The target is a DUF559 domain-containing protein from Lactobacillaceae.

Target sequence: MQEIELSERQQLIYSEIVWEAIGPQMMDVGLDALLISEDPNRKIPPRTERTKYEQMFHIMFPTLQQQVVFGTGKGGYEKYWSKKYTADFYDSKEKIDYEIDGPEHESGKHYLKDKIRDIALWQVYGISVCRYTNKQIDDMVKKRIIEVFPDEEVKKCRN

Starting minibinder: MRRRRRLSKEERKEILSFMIEYLEIRIPFLERVLKIFRGDEDKDKDGVIKRRIKKIAFFIVSDSFQLKFLKRLLRQ

A model of the two together, with the target as the first chain:
């Protein structure tokens, strides 16, 4: 297993992405507590439940559609064990569903259900499912940072 | 569980102080990162750097405004 090395500059960028992924949630909790303390009947809108890694992926790949619902059609519950499935991130041009699996998926508990889901998306829509662990997402974000913010230490000038 | 409870004066002060301290660290950090993004703008291939610049600038403005508001709340 190889760790992706970031320069000091690239590490600052990575830290900003992590802070963006989790920092607003902390501020939202504090703000909600303050507002409720002044008016206990105040309506607080629901907050997003995306994980840290889902948020980091979104930040670095913002053009992908999020939370796209696909119905399984007539008889779908019997064939595919659900009337619908939701894609975490969807690329409509390539017809790819990007799924970010948490640690419980790494244990293999959902293997059969995931296979039925992937079959349903392929059979009904021609959608390919790509599954990633949190570690893989973290690596993808680091690689994207290197791609977008390459270090340039050579003054170039050359002959 | 309960109904939502009022915070004590000390609890409220604690929350406000934490949020203020967080923003006072975050704002200069974002300004430094914004400088990095602007230095790389000419290398932007897919508009990623441009979108990050706009978003970080928004965060700095939004955080600065929120910091001012929270400081006012802390003074009562």
């Amino acid at each position: 297993m190889q760790e992706i090395e970031l320069s000091e500059r690239q590490q600052l960028i990575y830290s900003e992405i992590v802070w963006e992924a989790i920092g607003p949630q902390m501020m939202d909790v504090g703000l909600d507590a303050l507002l409720i303390s002044e008016d206990p009947n105040r309506k607080i809108p629901p907050r997003t439940e995306r994980t840290k890694y889902e948020q980091m992926f979104h930040i670095m790949f913002p053009t992908l559609q999020q939370q796209v619902v696909f119905g399984t059609g007539k008889g779908g519950y019997e064939k595919y064990w659900s009337k619908k499935y939701t894609a975490d991130f969807y690329d409509s041009k390539e017809k790819i569903d990007y799924e970010i699996d948490g640690p419980e998926h790494e244990s293999g508990k959902h293997y059969l259900k995931d296979k039925i889901r992937d079959i349903a998306l392929w059979q009904v829509y021609g959608i390919s499912v790509c599954r990633y662990t949190n570690k893989q997402i973290d690596d993808m974000v680091k690689k994207r940072i290197i791609e977008v913010f390459p270090d340039e230490e050579v003054k170039k000038c050359r002959n | 569980m309960r109904r939502r409870r009022r915070l004590s004066k000390e609890e409220r002060k604690e929350i406000l102080s934490f949020m203020i301290e967080y923003l006072e660290i975050r704002i200069p950090f974002l300004e430094r990162v914004l400088k990095i993004f602007r230095g790389d703008e000419d290398k932007d291939k897919d508009g990623v750097i441009k979108r990050r610049i706009k978003k970080i600038a928004f965060f700095i403005v939004s955080d600065s405004f929120q910091l001012k508001f929270l400081k006012r709340l802390l003074r009562q």

All structures and binding changes here are computed predictions, not measurements.

Problem: Would you expect the binder mutations R4A and Y22I to destabilise the complex?

Solution: No, predicted stability stays about the same. Loop position 4 loses a positive charge and position 22 in helix 1 loses an aromatic ring. Neither design has a reliable placement on the target, and the starting design remains the reference.

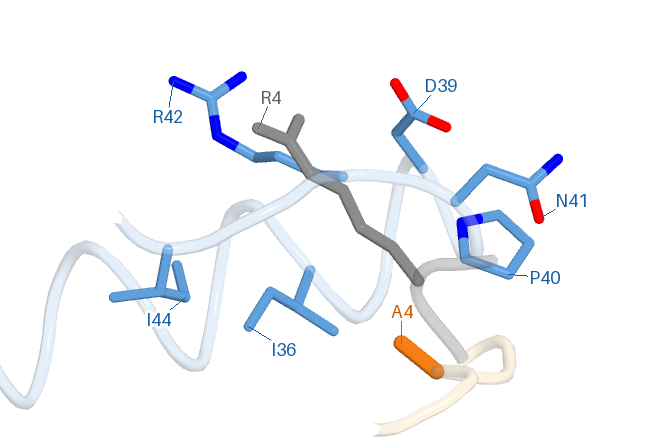
Binder mutation R4A, with the old side chain gray, the new one orange, and target residues including I36, P40 and R42 blue. The close-ups each come from a single predicted structure, whose polar contacts are dashed; only those that persist from model to model count as bonds in the text.

Problem: True or false: compared with the reference, I15Y with R51M changes binding very little.

Solution: True, as modelled. Helix 1 gains an aromatic ring and helix 2 loses a charge, but the binder's placement stays uncertain.

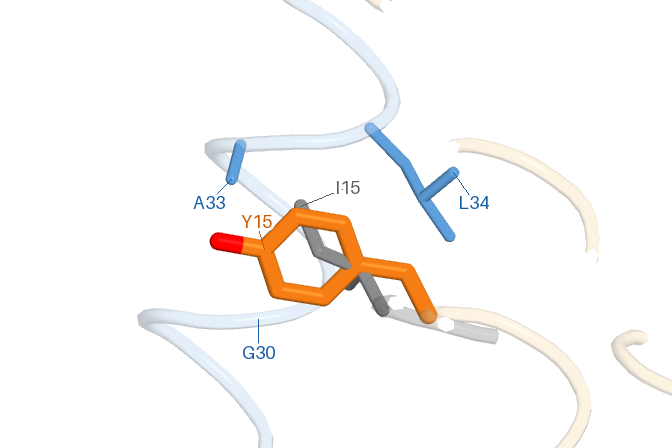
I15Y with target G30, A33 and L34.

Problem: Does binding get worse or better with the R4M, F29Y variant?

Solution: Worse, the prediction says. The loop trades arginine for neutral methionine, and a helix 1 ring gains a hydroxyl. No dependable contacts explain the decline.

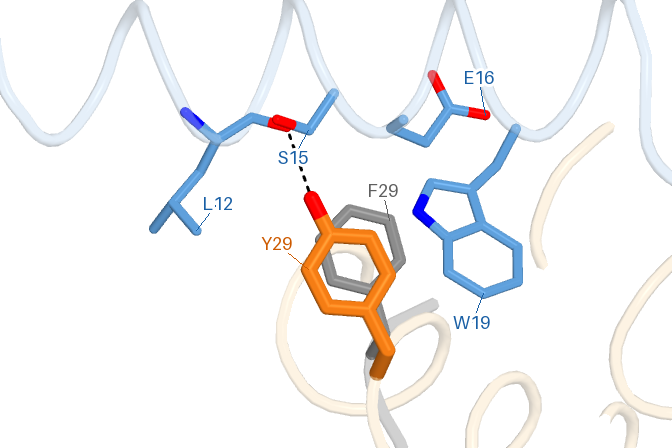
F29Y with target L12, S15, E16 and W19.

Problem: Is the L23P, F29Y variant a better binder than the reference?

Solution: No, it is predicted to be poorer. Both mutations lie in helix 1. Proline lacks the backbone hydrogen-bond donor a helix needs and may distort it, though neither mutation is tested alone.

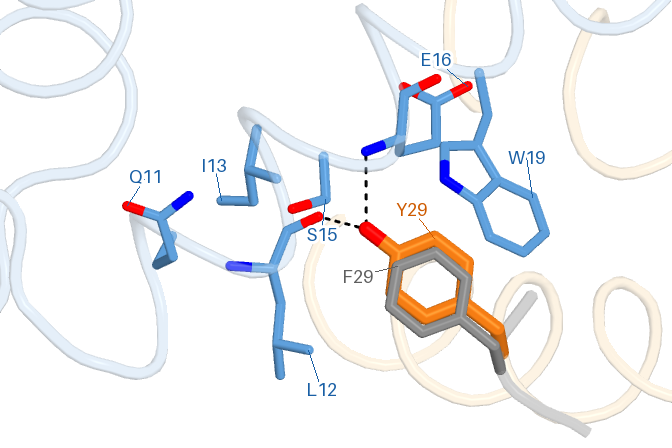
F29Y with target residues including L12, E16 and W19.

Problem: Would you expect R12H with Y22L to destabilise the complex?

Solution: No, computed stability is much the same. Helix 1 trades arginine for mostly neutral histidine and tyrosine for aliphatic leucine, still without settling into a clear position.

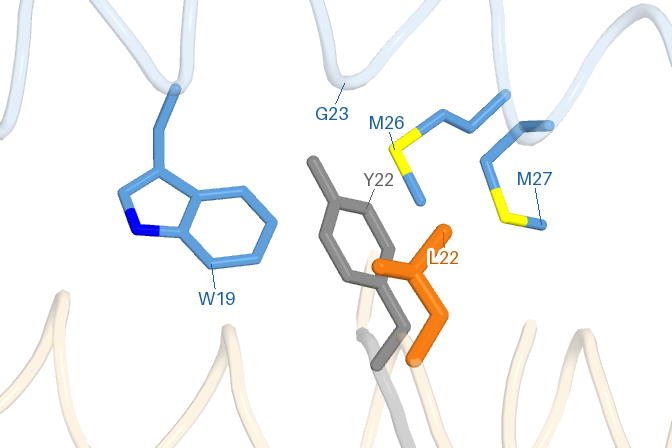
Y22L with target W19, G23, M26 and M27.

Problem: True or false: L16I with R52H changes binding very little.

Solution: False; predicted binding deteriorates. Helix 1 gains a beta-branched residue, and helix 2 loses a long, positive side chain. With both placements uncertain, the cause remains open.

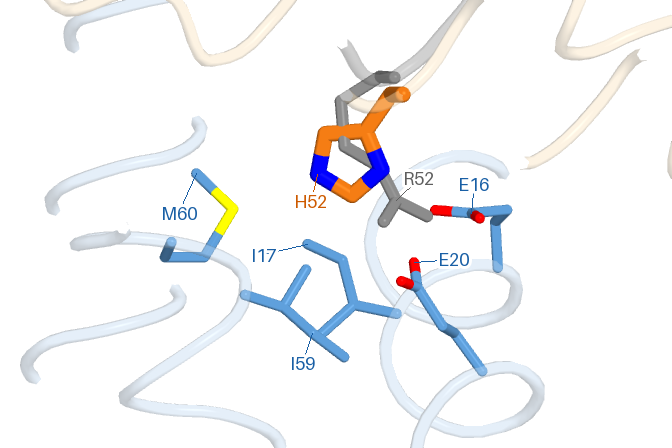
R52H with target residues including E16, E20 and I59.

Problem: Can you tell whether binding gets worse or better with F29E and F37W?

Solution: Most likely neither, by the prediction. This variant does take up a defined position: in helix 1, W37 rests against target I13 and F149, while E29 finds no lasting partner. The reference is unchanged.

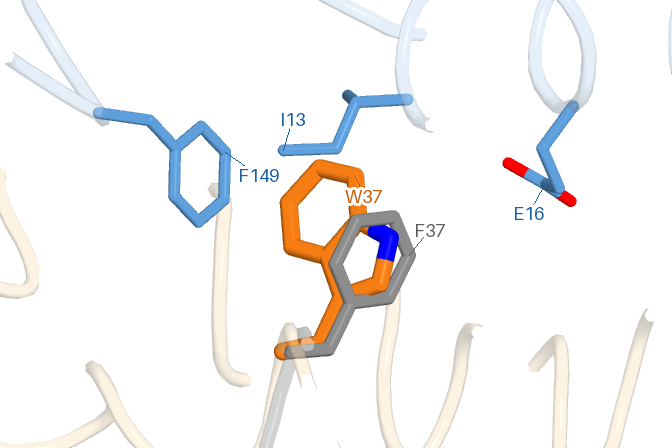
F37W with target I13, E16 and F149.

Problem: Does the I15V, F29Y variant bind better than the reference?

Solution: No, they are predicted to be on par. Helix 1 loses a methyl group and gains a hydroxyl, with no trustworthy contacts to inspect. F29Y therefore does not always accompany a decline.

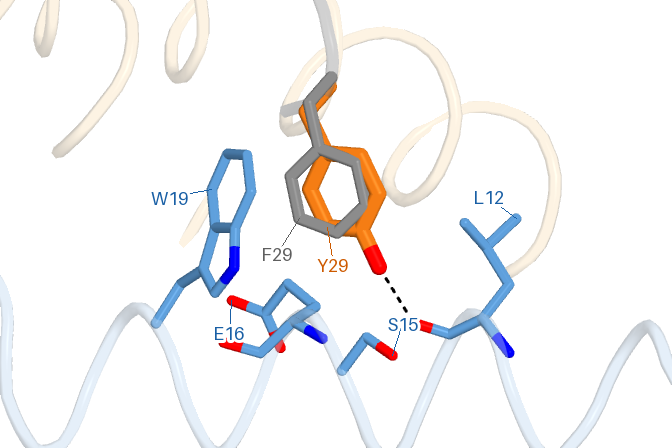
F29Y with target L12, S15, E16 and W19.

Problem: Would you expect R12L with M19V to destabilise the complex?

Solution: No, modelled stability holds about level. Both helix 1 positions become branched and hydrophobic, and how the binder docks remains unclear.

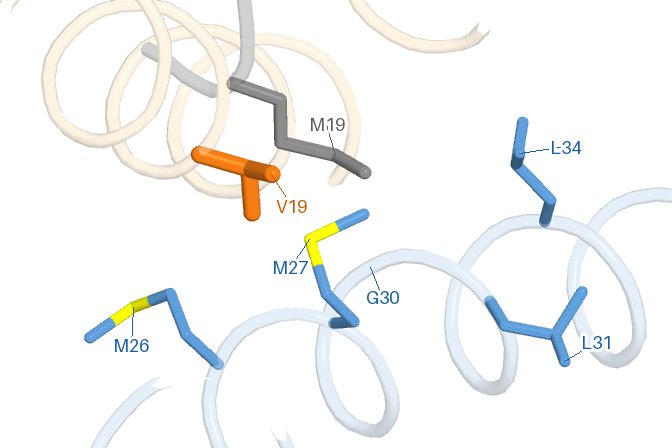
M19V with target residues including M27, G30 and L31.

Problem: True or false: F37Y with S62R changes binding very little.

Solution: False; predicted binding improves greatly, and this variant becomes the reference. The previously unplaced binder now sets Y37, in helix 1, against target I13 and F149, with a hydrogen bond to target E16. Tyrosine plausibly suits a hydrophobic patch with an acidic edge. Binder R62, in helix 2, makes no consistent contact, but an indirect contribution cannot be excluded.

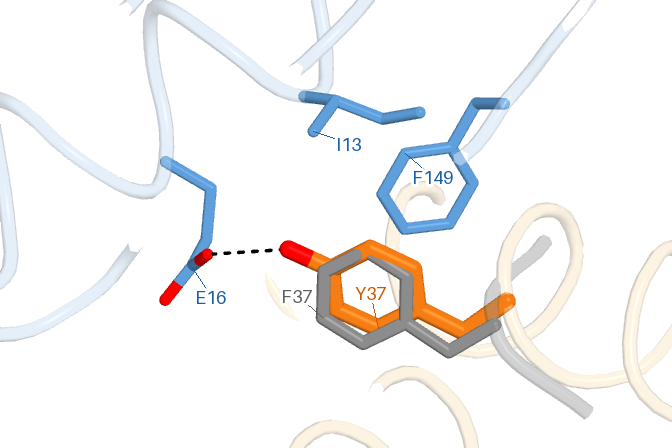
F37Y with target I13, E16 and F149.

Problem: Does binding get worse or better with Y37F and L70Y?

Solution: Worse, as computed. Binder F37 still meets target I13 and F149 but cannot hydrogen-bond to target E16. In helix 2, L70 only grazes target M27, and Y70 grazes target M27 and L31. Binder D40, I49 and R52 also lose their packing against target F149, V148 and I59, respectively. The hydroxyl at 37 may help seat this reference, although L70Y could share the blame.

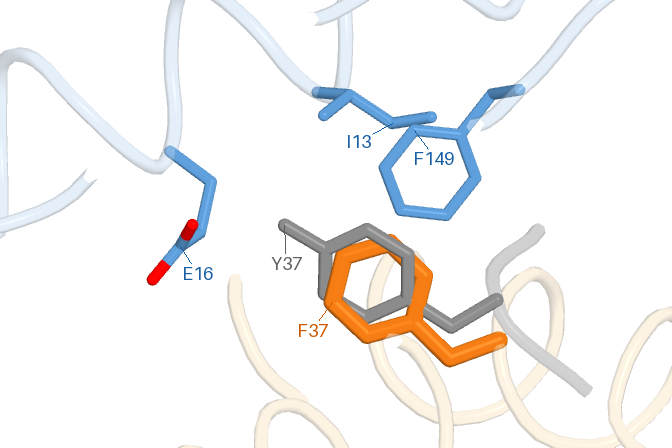
Y37F with target I13, E16 and F149.

Problem: Is the V33A, I36N variant a better binder than the reference?

Solution: No, it is expected to bind more weakly. In helix 1, A33 keeps valine's contact with target E16. However, I36 lies against target R9, L12 and I13, whereas polar N36 only brushes the first two. Lost hydrophobic packing is a plausible cause, despite a new contact between binder F29 and target L12.

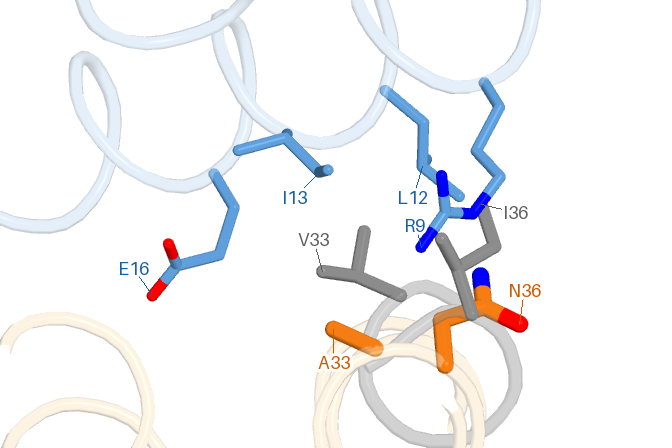
I36N and V33A with target R9, L12, I13 and E16.

Problem: Would you expect L7Y with K55R to destabilise the complex?

Solution: No, predicted stability is similar, so the reference stays. In the loop, Y7 keeps leucine's contact with target S37 and also reaches target A33. In helix 2, R55 preserves lysine's salt bridge to target E20 and adds packing there, while binder Q66 loses contact with target M27. These changes may be minor or may cancel.

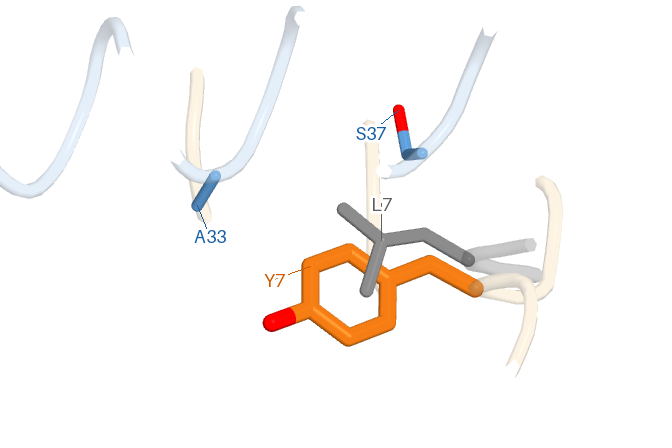
L7Y with target A33 and S37.

Problem: True or false: V48W changes binding very little.

Solution: False; modelled binding improves greatly, giving a new reference. In helix 2, V48 scarcely reaches target R144 and V148. W48 packs against target M60 and F149 and hydrogen-bonds to the backbone of target I59. Its large ring probably fills space that valine leaves empty, while supplying an NH donor.

Elsewhere, binder F29 and I36 gain contacts with target L12 and F149, respectively. The gain comes even though binder K43 approaches the like-charged target R9, binder R6 loses hydrogen bonds to the backbone of target S37 and E38, and binder Y37 loses its bond to target E16.

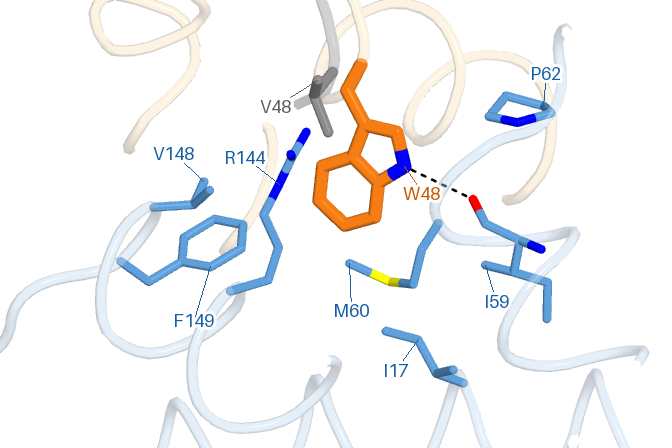
V48W with target residues including I59, M60 and F149.

Problem: Can you tell whether binding gets worse or better with R12E and R51W?

Solution: Better, by the prediction, and both mutations join the reference. In helix 1, R12 only skims target L34 and E38, whereas E12 lies against target L34 and hydrogen-bonds to target S37. In helix 2, R51 hardly meets target P62, whereas W51 rests on target I59 and P62. Binder R6 gains contact with target P40, and binder M19 loses target L34. The hydrogen-bond acceptor, the broad ring or both could explain the gain.

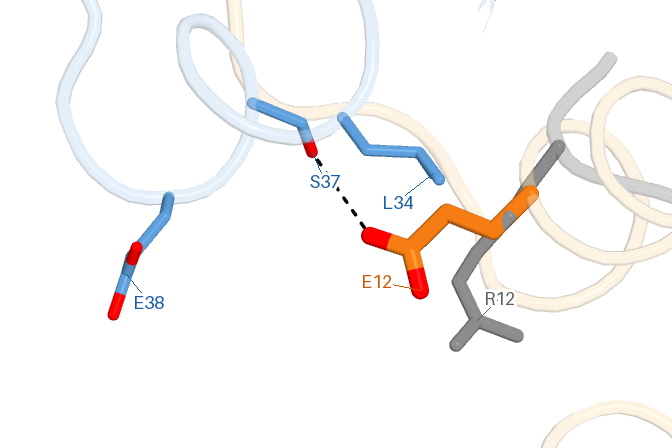
R12E with target L34, S37 and E38.

Problem: Does the R32E, K55R variant bind better than the reference?

Solution: No, they are computed to be on par, and neither mutation is kept. Position 32 in helix 1 touches target L12 with either charge, probably through its carbon chain. At 55, both lysine and arginine pack against target E20 and form a salt bridge with it. Binder F18 gains contact with target M26, while binder K43 loses target P150.

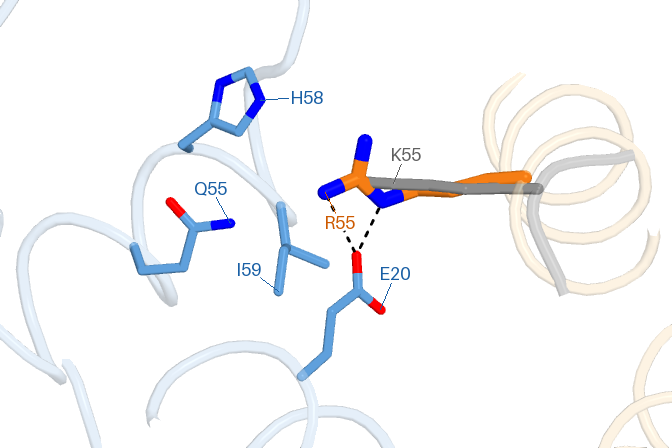
K55R with target E20, Q55, H58 and I59.

The best design overall carries R12E, F37Y, V48W, R51W and S62R, and is predicted to bind far better than the start: MRRRRRLSKEEEKEILSFMIEYLEIRIPFLERVLKIYRGDEDKDKDGWIKWRIKKIAFFIVRDSFQLKFLKRLLRQ

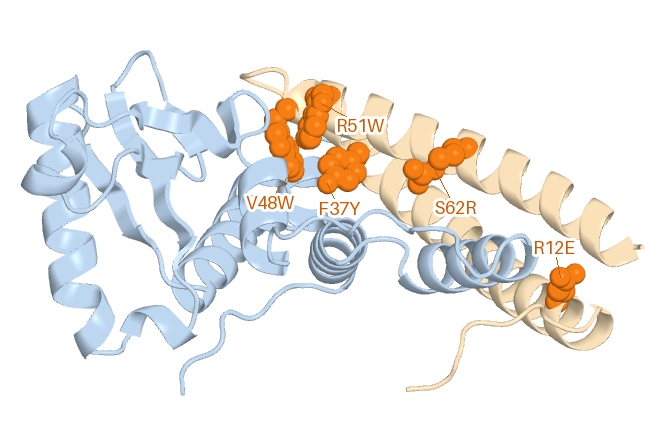
The final complex, with the target pale blue, the binder pale orange and side chains that differ from the start as orange spheres.

For this target, the predictions favor large aromatic side chains on its hydrophobic patches. The clearest case is binder W48, against target M60 and F149 and bonded to the backbone of target I59. Binder Y37 on target I13 and F149, W51 on target I59 and P62, and the polar E12 beside target S37 also appear favorable, though each arrives with a second mutation.

The modelled interface further rests on hydrophobic binder residues: I15 and L16 against target L34, M19 and L23 against target M27, and F29, V33 and I36 around target L12. Charges complement this packing, with binder R52 pairing with target E16 and E20, lysine or arginine at 55 with target E20, and binder D40 and D46 with target R9 and R144, respectively.

On the evidence of paired mutations, the predictions caution against a small polar residue at binder position 36, proline within helix 1, histidine in place of R52, and a return to phenylalanine at 37.